# A minibinder for a Rab-GAP TBC domain-containing protein

The target was a Rab-GAP TBC domain-containing protein from Protostomia.

Target sequence: MMGLLSNMLKTKDIDIYEHLKSQELHPQYYSFRSLTLLLSQEFSLPDVLRIWDSVFLDEQRFNFLIKICCSMILIQREAILENDFASNVKLLQNYPRIDINVVITYAVSLA

Starting binder: NVEDEVNAILENPKDYSVDEMIKVLRKLAEKLVKKFVKEYKKEKGASKKEVKEFEKFLMKRMKKWLEIAREFLESEQ

Structure prediction before any mutation:
């Protein structure tokens, strides 16, 4: 059964979905990695509180969390589509520094 | 260390239960909360009582966030 993050990726960007699927970069990998990225030591307190409060205000529980995770993948669309498997694993392990407000704004747009 | 635990899960996520993933995420979140409490104490000149209340505030929010993260991970299994 396809998970909610994988389904949102497929719905929002079939090219990324098919590319990741073809590389066998499994949904469990990028789901867990996305959550660890949201707990990065590089985020400031205001940023972390903004992320957590945005998730808490979601009446559908974790729907906004899924959008945030999906946005982190979609923001790297160009690199992901150019990269082979090993490069994509490294990209996600060393996710480029980003303003969390960009991620939140992108996630809101996925509604 | 927790970074090694994260990397172990990333190498073979299907070998780990949601419970095991949440244990690692909790460690990351606790480390983050400890960092913020330490910064709050230093930067604000906060009293012992204020530091304790701030930590309680962050821990309560962390617990709620981890509950939501568990539901998400369960939906992805």
């Amino acid at each position: 059964m396809m998970g909610l993050l994988s389904n949102m990726l497929k719905t929002k960007d079939i090219d990324i979905y098919e590319h990741l699927k073809s590389q066998e970069l499994h949904p469990q990998y990028y789901s867990f990695r996305s959550l660890t990225l949201l707990l990065s030591q590089e985020f400031s307190l205001p940023d972390v509180l903004r992320i957590w409060d945005s998730v808490f205000l979601d009446e559908q529980r974790f729907n906004f969390l899924i959008k945030i995770c999906c946005s982190m993948i979609l923001i790297q669309r160009e690199a992901i589509l150019e990269n082979d498997f090993a490069s994509n694993v490294k990209l996600l392990q060393n996710y480029p520094r980003i303003d969390i407000n960009v991620v939140i704004t992108y996630a809101v747009s996925l509604a | 260390n927790v970074e090694d635990e994260v990397n172990a899960i990333l190498e073979n996520p299907k070998d780990y239960s949601v419970d095991e993933m949440i244990k690692v995420l909790r460690k990351l979140a606790e480390k983050l909360v400890k960092k913020f409490v330490k910064e709050y104490k230093k930067e604000k000149g906060a009293s012992k009582k204020e530091v304790k209340e701030f930590e309680k505030f962050l821990m309560k929010r962390m617990k709620k966030w981890l509950e939501i993260a568990r539901e998400f991970l369960e939906s992805e299994q």

Every structure and every conclusion about binding here was computed, not measured.

## Binder helix 2 near target Q41 and L45

I9L+K31N+L32M came out far behind the starting design, the initial baseline, in the prediction. Binder L9 and N31 lost their predecessors' contacts with target F32 and Q41, respectively. Binder L32 had rested against target L39, Q41 and V48, whereas methionine reached only S40. Lost hydrophobic packing probably mattered, though the three swaps could not be separated.

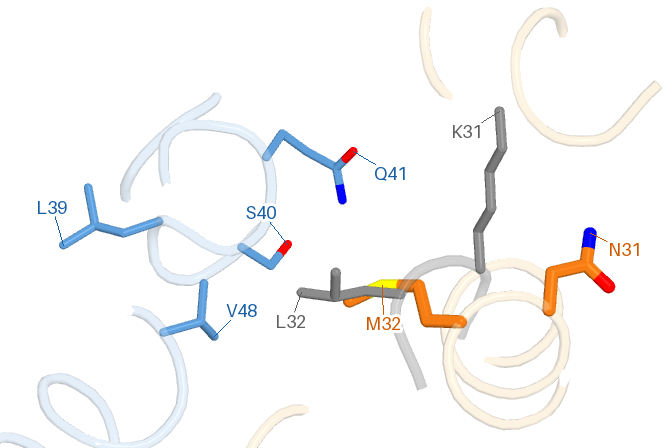
L32M and K31N near target L39, S40, Q41 and V48, with old side chains in gray, new ones in orange and target residues in blue. Dashes in these pictures mark polar contacts in a single prediction; some don't hold up in repeat predictions, and the text doesn't count them.

F36Y was expected to reduce affinity sharply. The phenylalanine had met target S44, L45 and V48, but tyrosine kept only L45. The binder shifted, altering contacts as far away as its helix 1. The added hydroxyl may have been hard to accommodate against this largely nonpolar patch.

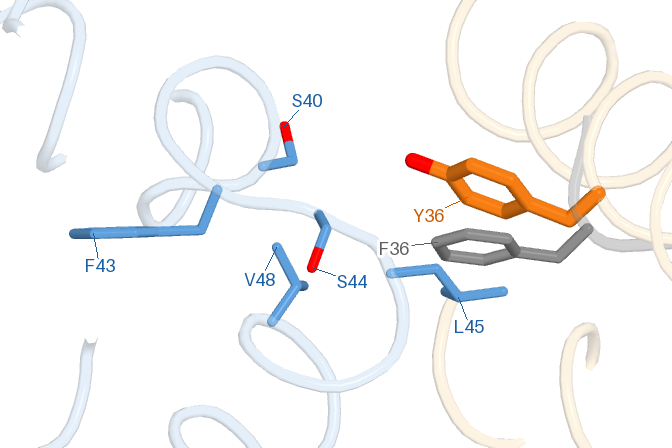
F36Y beside target S40, F43, S44, L45 and V48.

## Binder helix 3 and the surface from target L49 to C69

F72R was predicted to bind more weakly. The ring had filled a pocket formed by target L5, S31, L35, F62, L65, I66 and C69, of which arginine retained L65 and I66. A flexible, charged side chain was presumably a poor fit for such oily surroundings, and a new hydrogen bond from binder E76 to target S6 did not compensate.

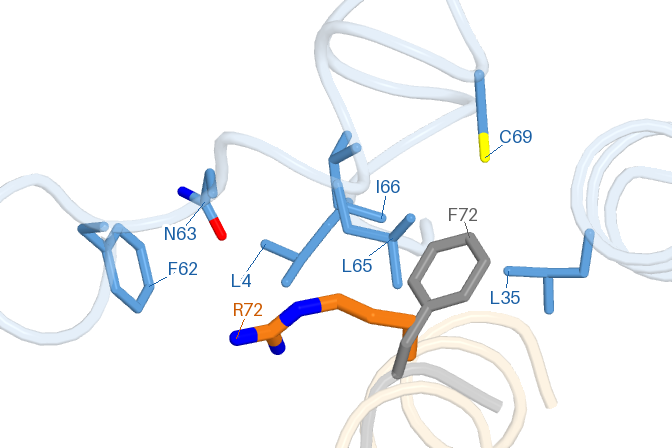
F72R among target L4, L35, F62, N63, L65, I66 and C69.

I68Y was predicted to destabilize the complex greatly. Tyrosine kept the isoleucine's partners, target V55, F56 and F62, and added target R61. However, the binder moved, and its helix 1 lost its original contacts with target Y29, F32 and T36. The larger ring seemed to fit only by displacing the binder.

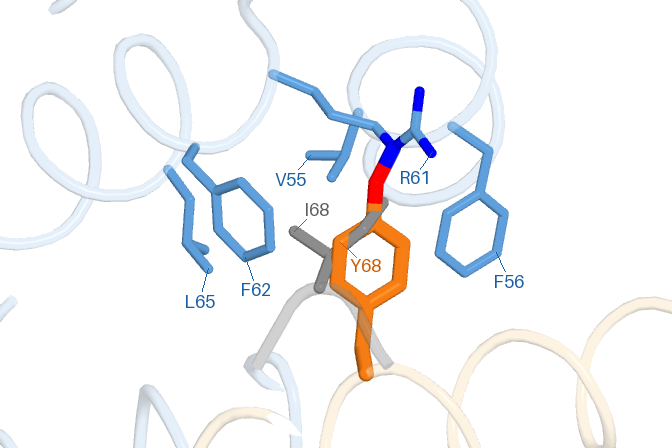
I68Y with target V55, F56, R61, F62 and L65.

E71D+L73A+E76R came out about level in the prediction, and the baseline stayed. Binder D71 preserved the salt bridge to target R61, while A73 no longer reached target L35. Binder E76 had hydrogen-bonded to the backbone of target L4 and L5, and arginine lay against target Q28 instead. The lost contacts were apparently either minor or offset by new ones, including those to target Q93.

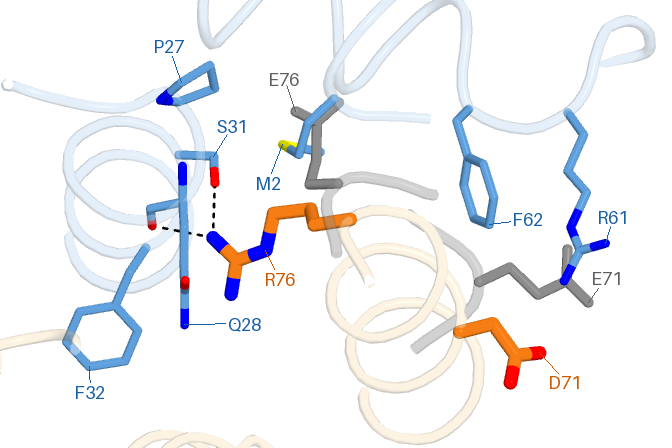
E76R and E71D with target M2, P27, Q28, S31, F32, R61 and F62.

F57L left expected affinity essentially unchanged and was not adopted. The phenylalanine had touched only target L49, and leucine made no lasting contact. This ring evidently contributed little.

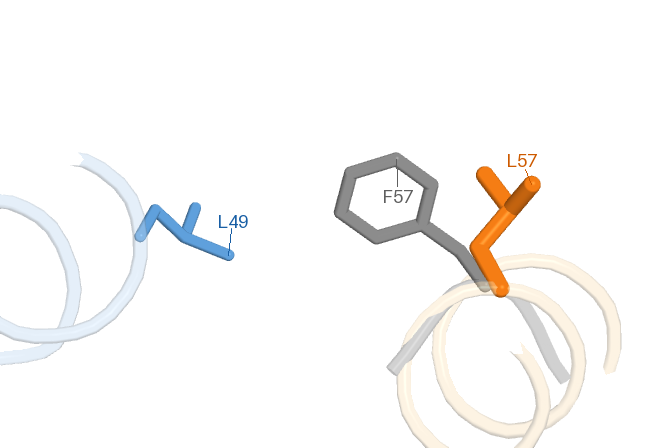
F57L next to target L49.

## The binder around target F32

With I9V, the binder was predicted to bind much more weakly. Isoleucine had leaned on target F32, but valine, one carbon shorter, did not. The binder shifted, and its V6, P13 and M21 also lost contacts. The isoleucine may have helped seat this end of the binder.

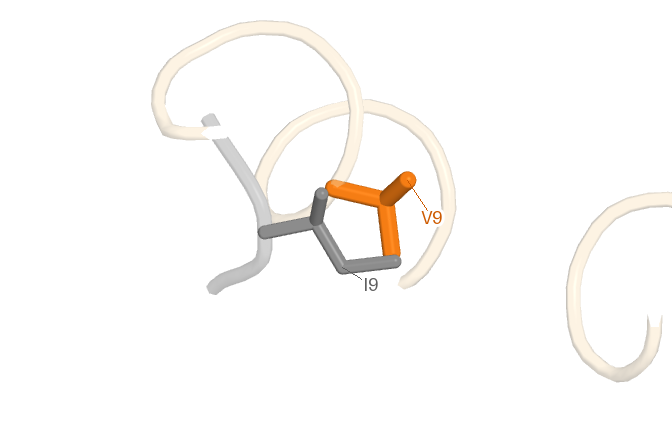
I9V, with the old binder superimposed on the new pose and no target residue near enough to draw.

L10W+L32W+F57L fell behind in the prediction. Binder W10 kept target Y29, F32 and R33 and added T36 and Q93. Binder W32 exchanged target Q41 for L45 and W52, while L57 again lacked a partner. Elsewhere, binder V6 lost target T36 and binder F36 lost target V48. Since F57L alone had been neutral, crowding by one or both tryptophans was the likelier cause.

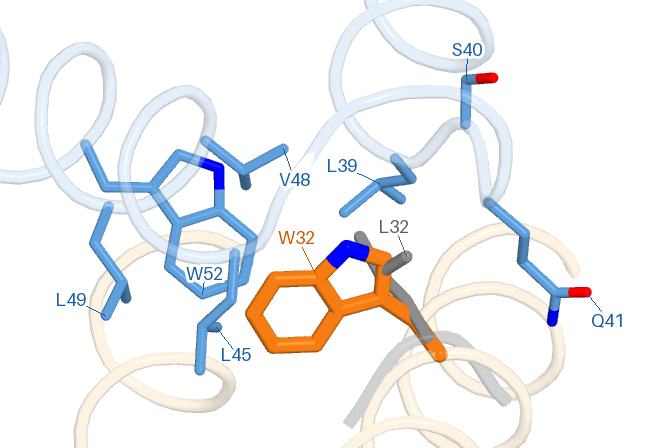
L32W amid target L39, S40, Q41, L45, V48, L49 and W52.

I9L+L10E+L32M was expected to reduce affinity. This time binder L9 held target F32, and binder M32 held target L39 and V48, so the contact losses seen earlier with these swaps depended on context. Binder E10 gained a salt bridge to target R33 and a hydrogen bond to target Q93, but gave up the leucine's contact with target F32. Exposed polar bonds may not have repaid the lost packing, though no swap was isolated.

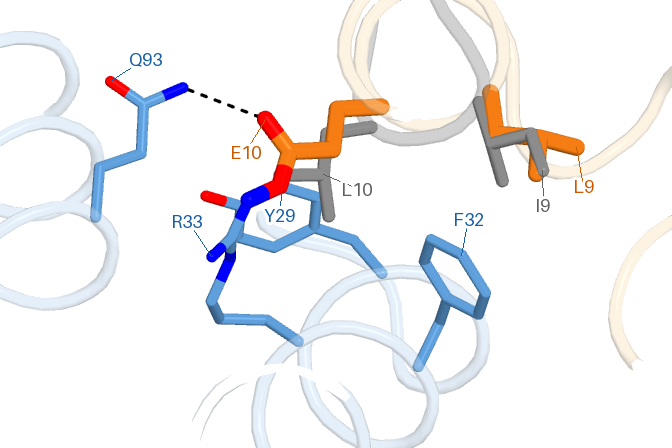
L10E and I9L near target Y29, F32, R33 and Q93.

M21Q was predicted to stabilize the complex and became the baseline. Glutamine lay against target F32 just as methionine had, and the only added contact was a distant one, between binder W65 and target V55. The contacts did not explain the gain well.

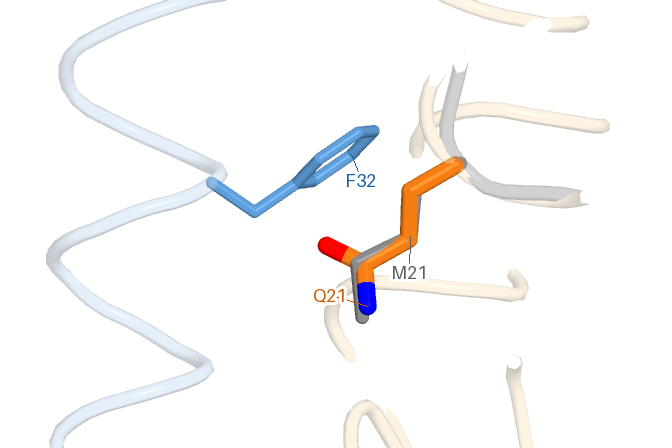
M21Q beside target F32.

## The central hydrophobic face and its edges

K14P+K64R+W65F was predicted to bind more tightly and was carried forward, with M21Q, as the baseline. In the binder's loop, P14 kept the lysine's contact with target H26 and may have stiffened the backbone. Binder R64 still lay along target F56 and now also hydrogen-bonded to its backbone. Binder F65 kept the tryptophan's contacts with target L39, W52, V55 and F56, trading target L35 and L38 for L65. Any of the three swaps could have supplied the gain.

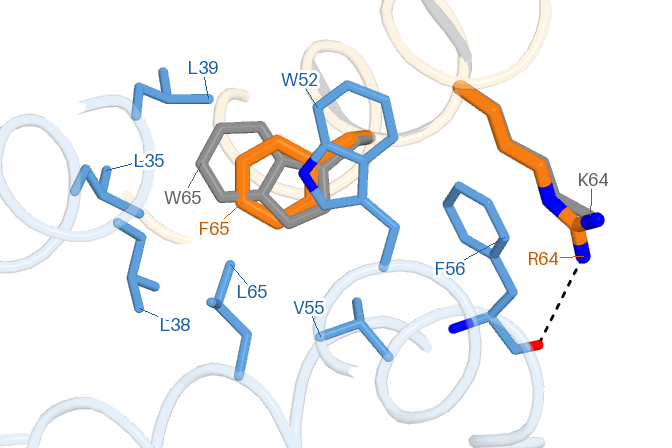
W65F and K64R with target L35, L38, L39, W52, V55, F56 and L65.

L10F+A69V+E76R was predicted to destabilize the complex severely. Binder F10 left target F32 and reached toward V89, L92 and Q93, while binder V69 touched target L35 as alanine had. Binder R76 made no stable contact, forfeiting the glutamate's hydrogen bonds to target L4, L5 and Q28. E76R had been tolerated in an earlier combination, so the added bulk at 10 or 69 may have mattered, but blame could not be assigned.

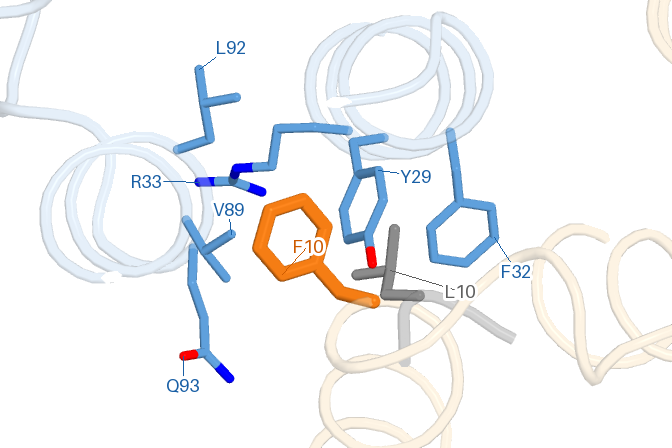
L10F with target Y29, F32, R33, V89, L92 and Q93.

L32F+R64Y+A69R came out far behind in the prediction. The binder could not be placed reliably, so its new contacts were unknown. In the baseline, binder L32 had met target L39, Q41 and V48, binder R64 had bonded to target F56, and binder A69 had sat against target L35. Overfilling at 32 or 69, or bringing a charge against that leucine, was plausible but unproven.

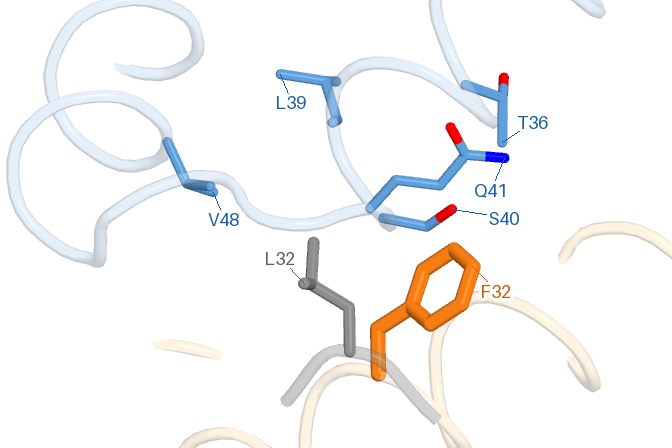
L32F near target T36, L39, S40, Q41 and V48.

L25M was expected to lower affinity. Leucine had spanned target F32, L35, T36 and L39. Methionine missed T36, and binder V6 lost that residue too. The branched leucine probably matched this surface better than a slender, flexible chain did.

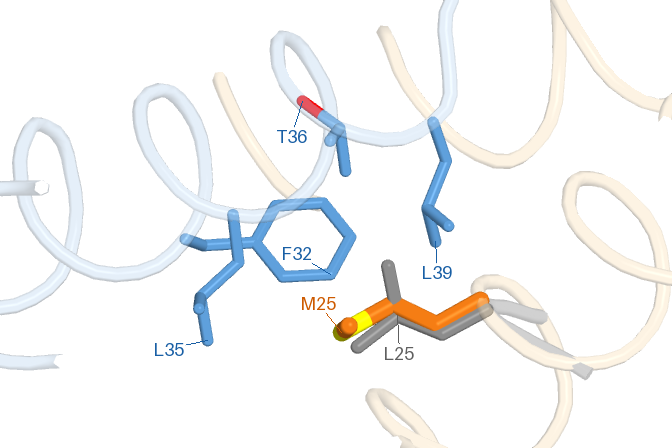
L25M against target F32, L35, T36 and L39.

F65P was predicted to bind far more weakly. Of the ring's partners, target L39, W52, V55, F56 and L65, proline retained only W52. It probably both left a cavity and distorted binder helix 3, since proline cannot donate the backbone hydrogen bond a helix needs.

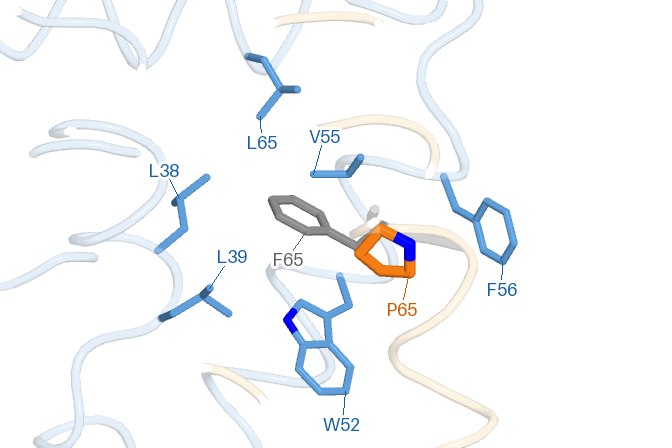
F65P with target L38, L39, W52, V55, F56 and L65.

K35D+L66F+F72Y was expected to cause a large drop in affinity. Binder D35 stayed against target Q41 and added a hydrogen bond, while position 66 only grazed target L39 before and after. Binder Y72 kept all the phenylalanine's pocket contacts and bonded to the backbone of target S31. Elsewhere, binder L10, L32 and F65 lost target Y29, V48 and V55, respectively. Burying a hydroxyl or disturbing the binder's own packing may have been costly, but the swaps were not tested separately.

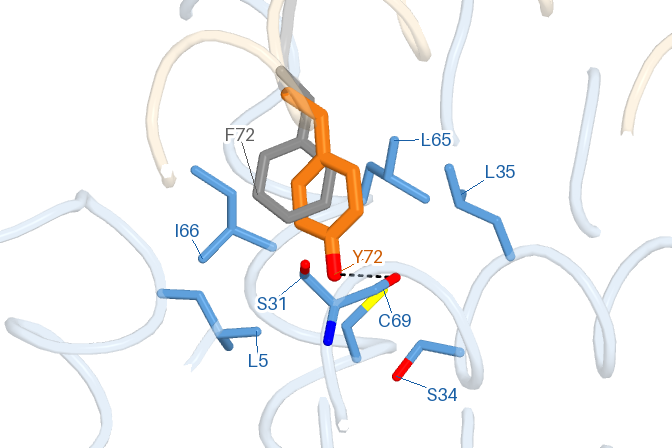
F72Y among target L5, S31, S34, L35, L65, I66 and C69.

## The binder across the whole interface

The best design carried K14P+M21Q+K64R+W65F. It was predicted to bind more tightly than the starting design, with a confidently modelled interface.

Final binder: NVEDEVNAILENPPDYSVDEQIKVLRKLAEKLVKKFVKEYKKEKGASKKEVKEFEKFLMKRMKRFLEIAREFLESEQ

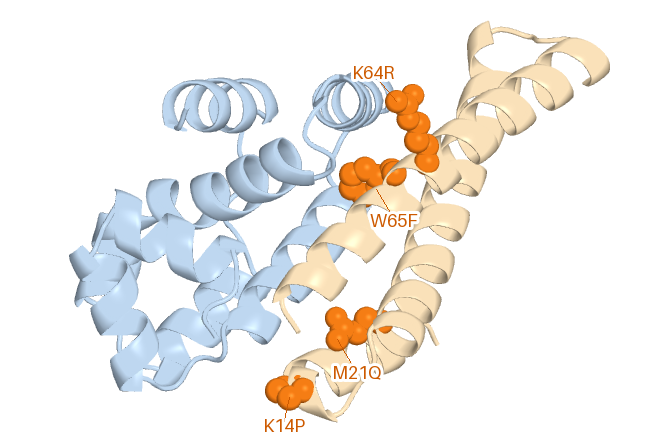
The final complex, with the target in pale blue, the binder in pale orange and the side chains that differ from the start as orange spheres.

The predictions favored a closely fitted hydrophobic face. On binder helix 3, this meant phenylalanine at 72 for the pocket lined by target L35, F62, L65 and I66, an aromatic ring at 65 against target W52 and F56, and isoleucine at 68. On binder helix 2, it meant leucine at 25 across target F32 to L39 and phenylalanine at 36 against target L45 and V48. On binder helix 1, I9 against target F32 was preferred to valine. Binder L10 and L32 also appeared worth keeping, though they were only changed in combinations.

Around this core, the predictions favored glutamine at binder 21 and, as a group with F65, proline at 14 and arginine at 64. Binder 57 tolerated leucine, and 71, 73 and 76 tolerated one joint change. The predictions argued against a charge at binder 72, tyrosine at 36 or 68, and a helix-breaking proline at 65. Extra contacts or hydrogen bonds were no guarantee of tighter predicted binding when existing packing was disturbed.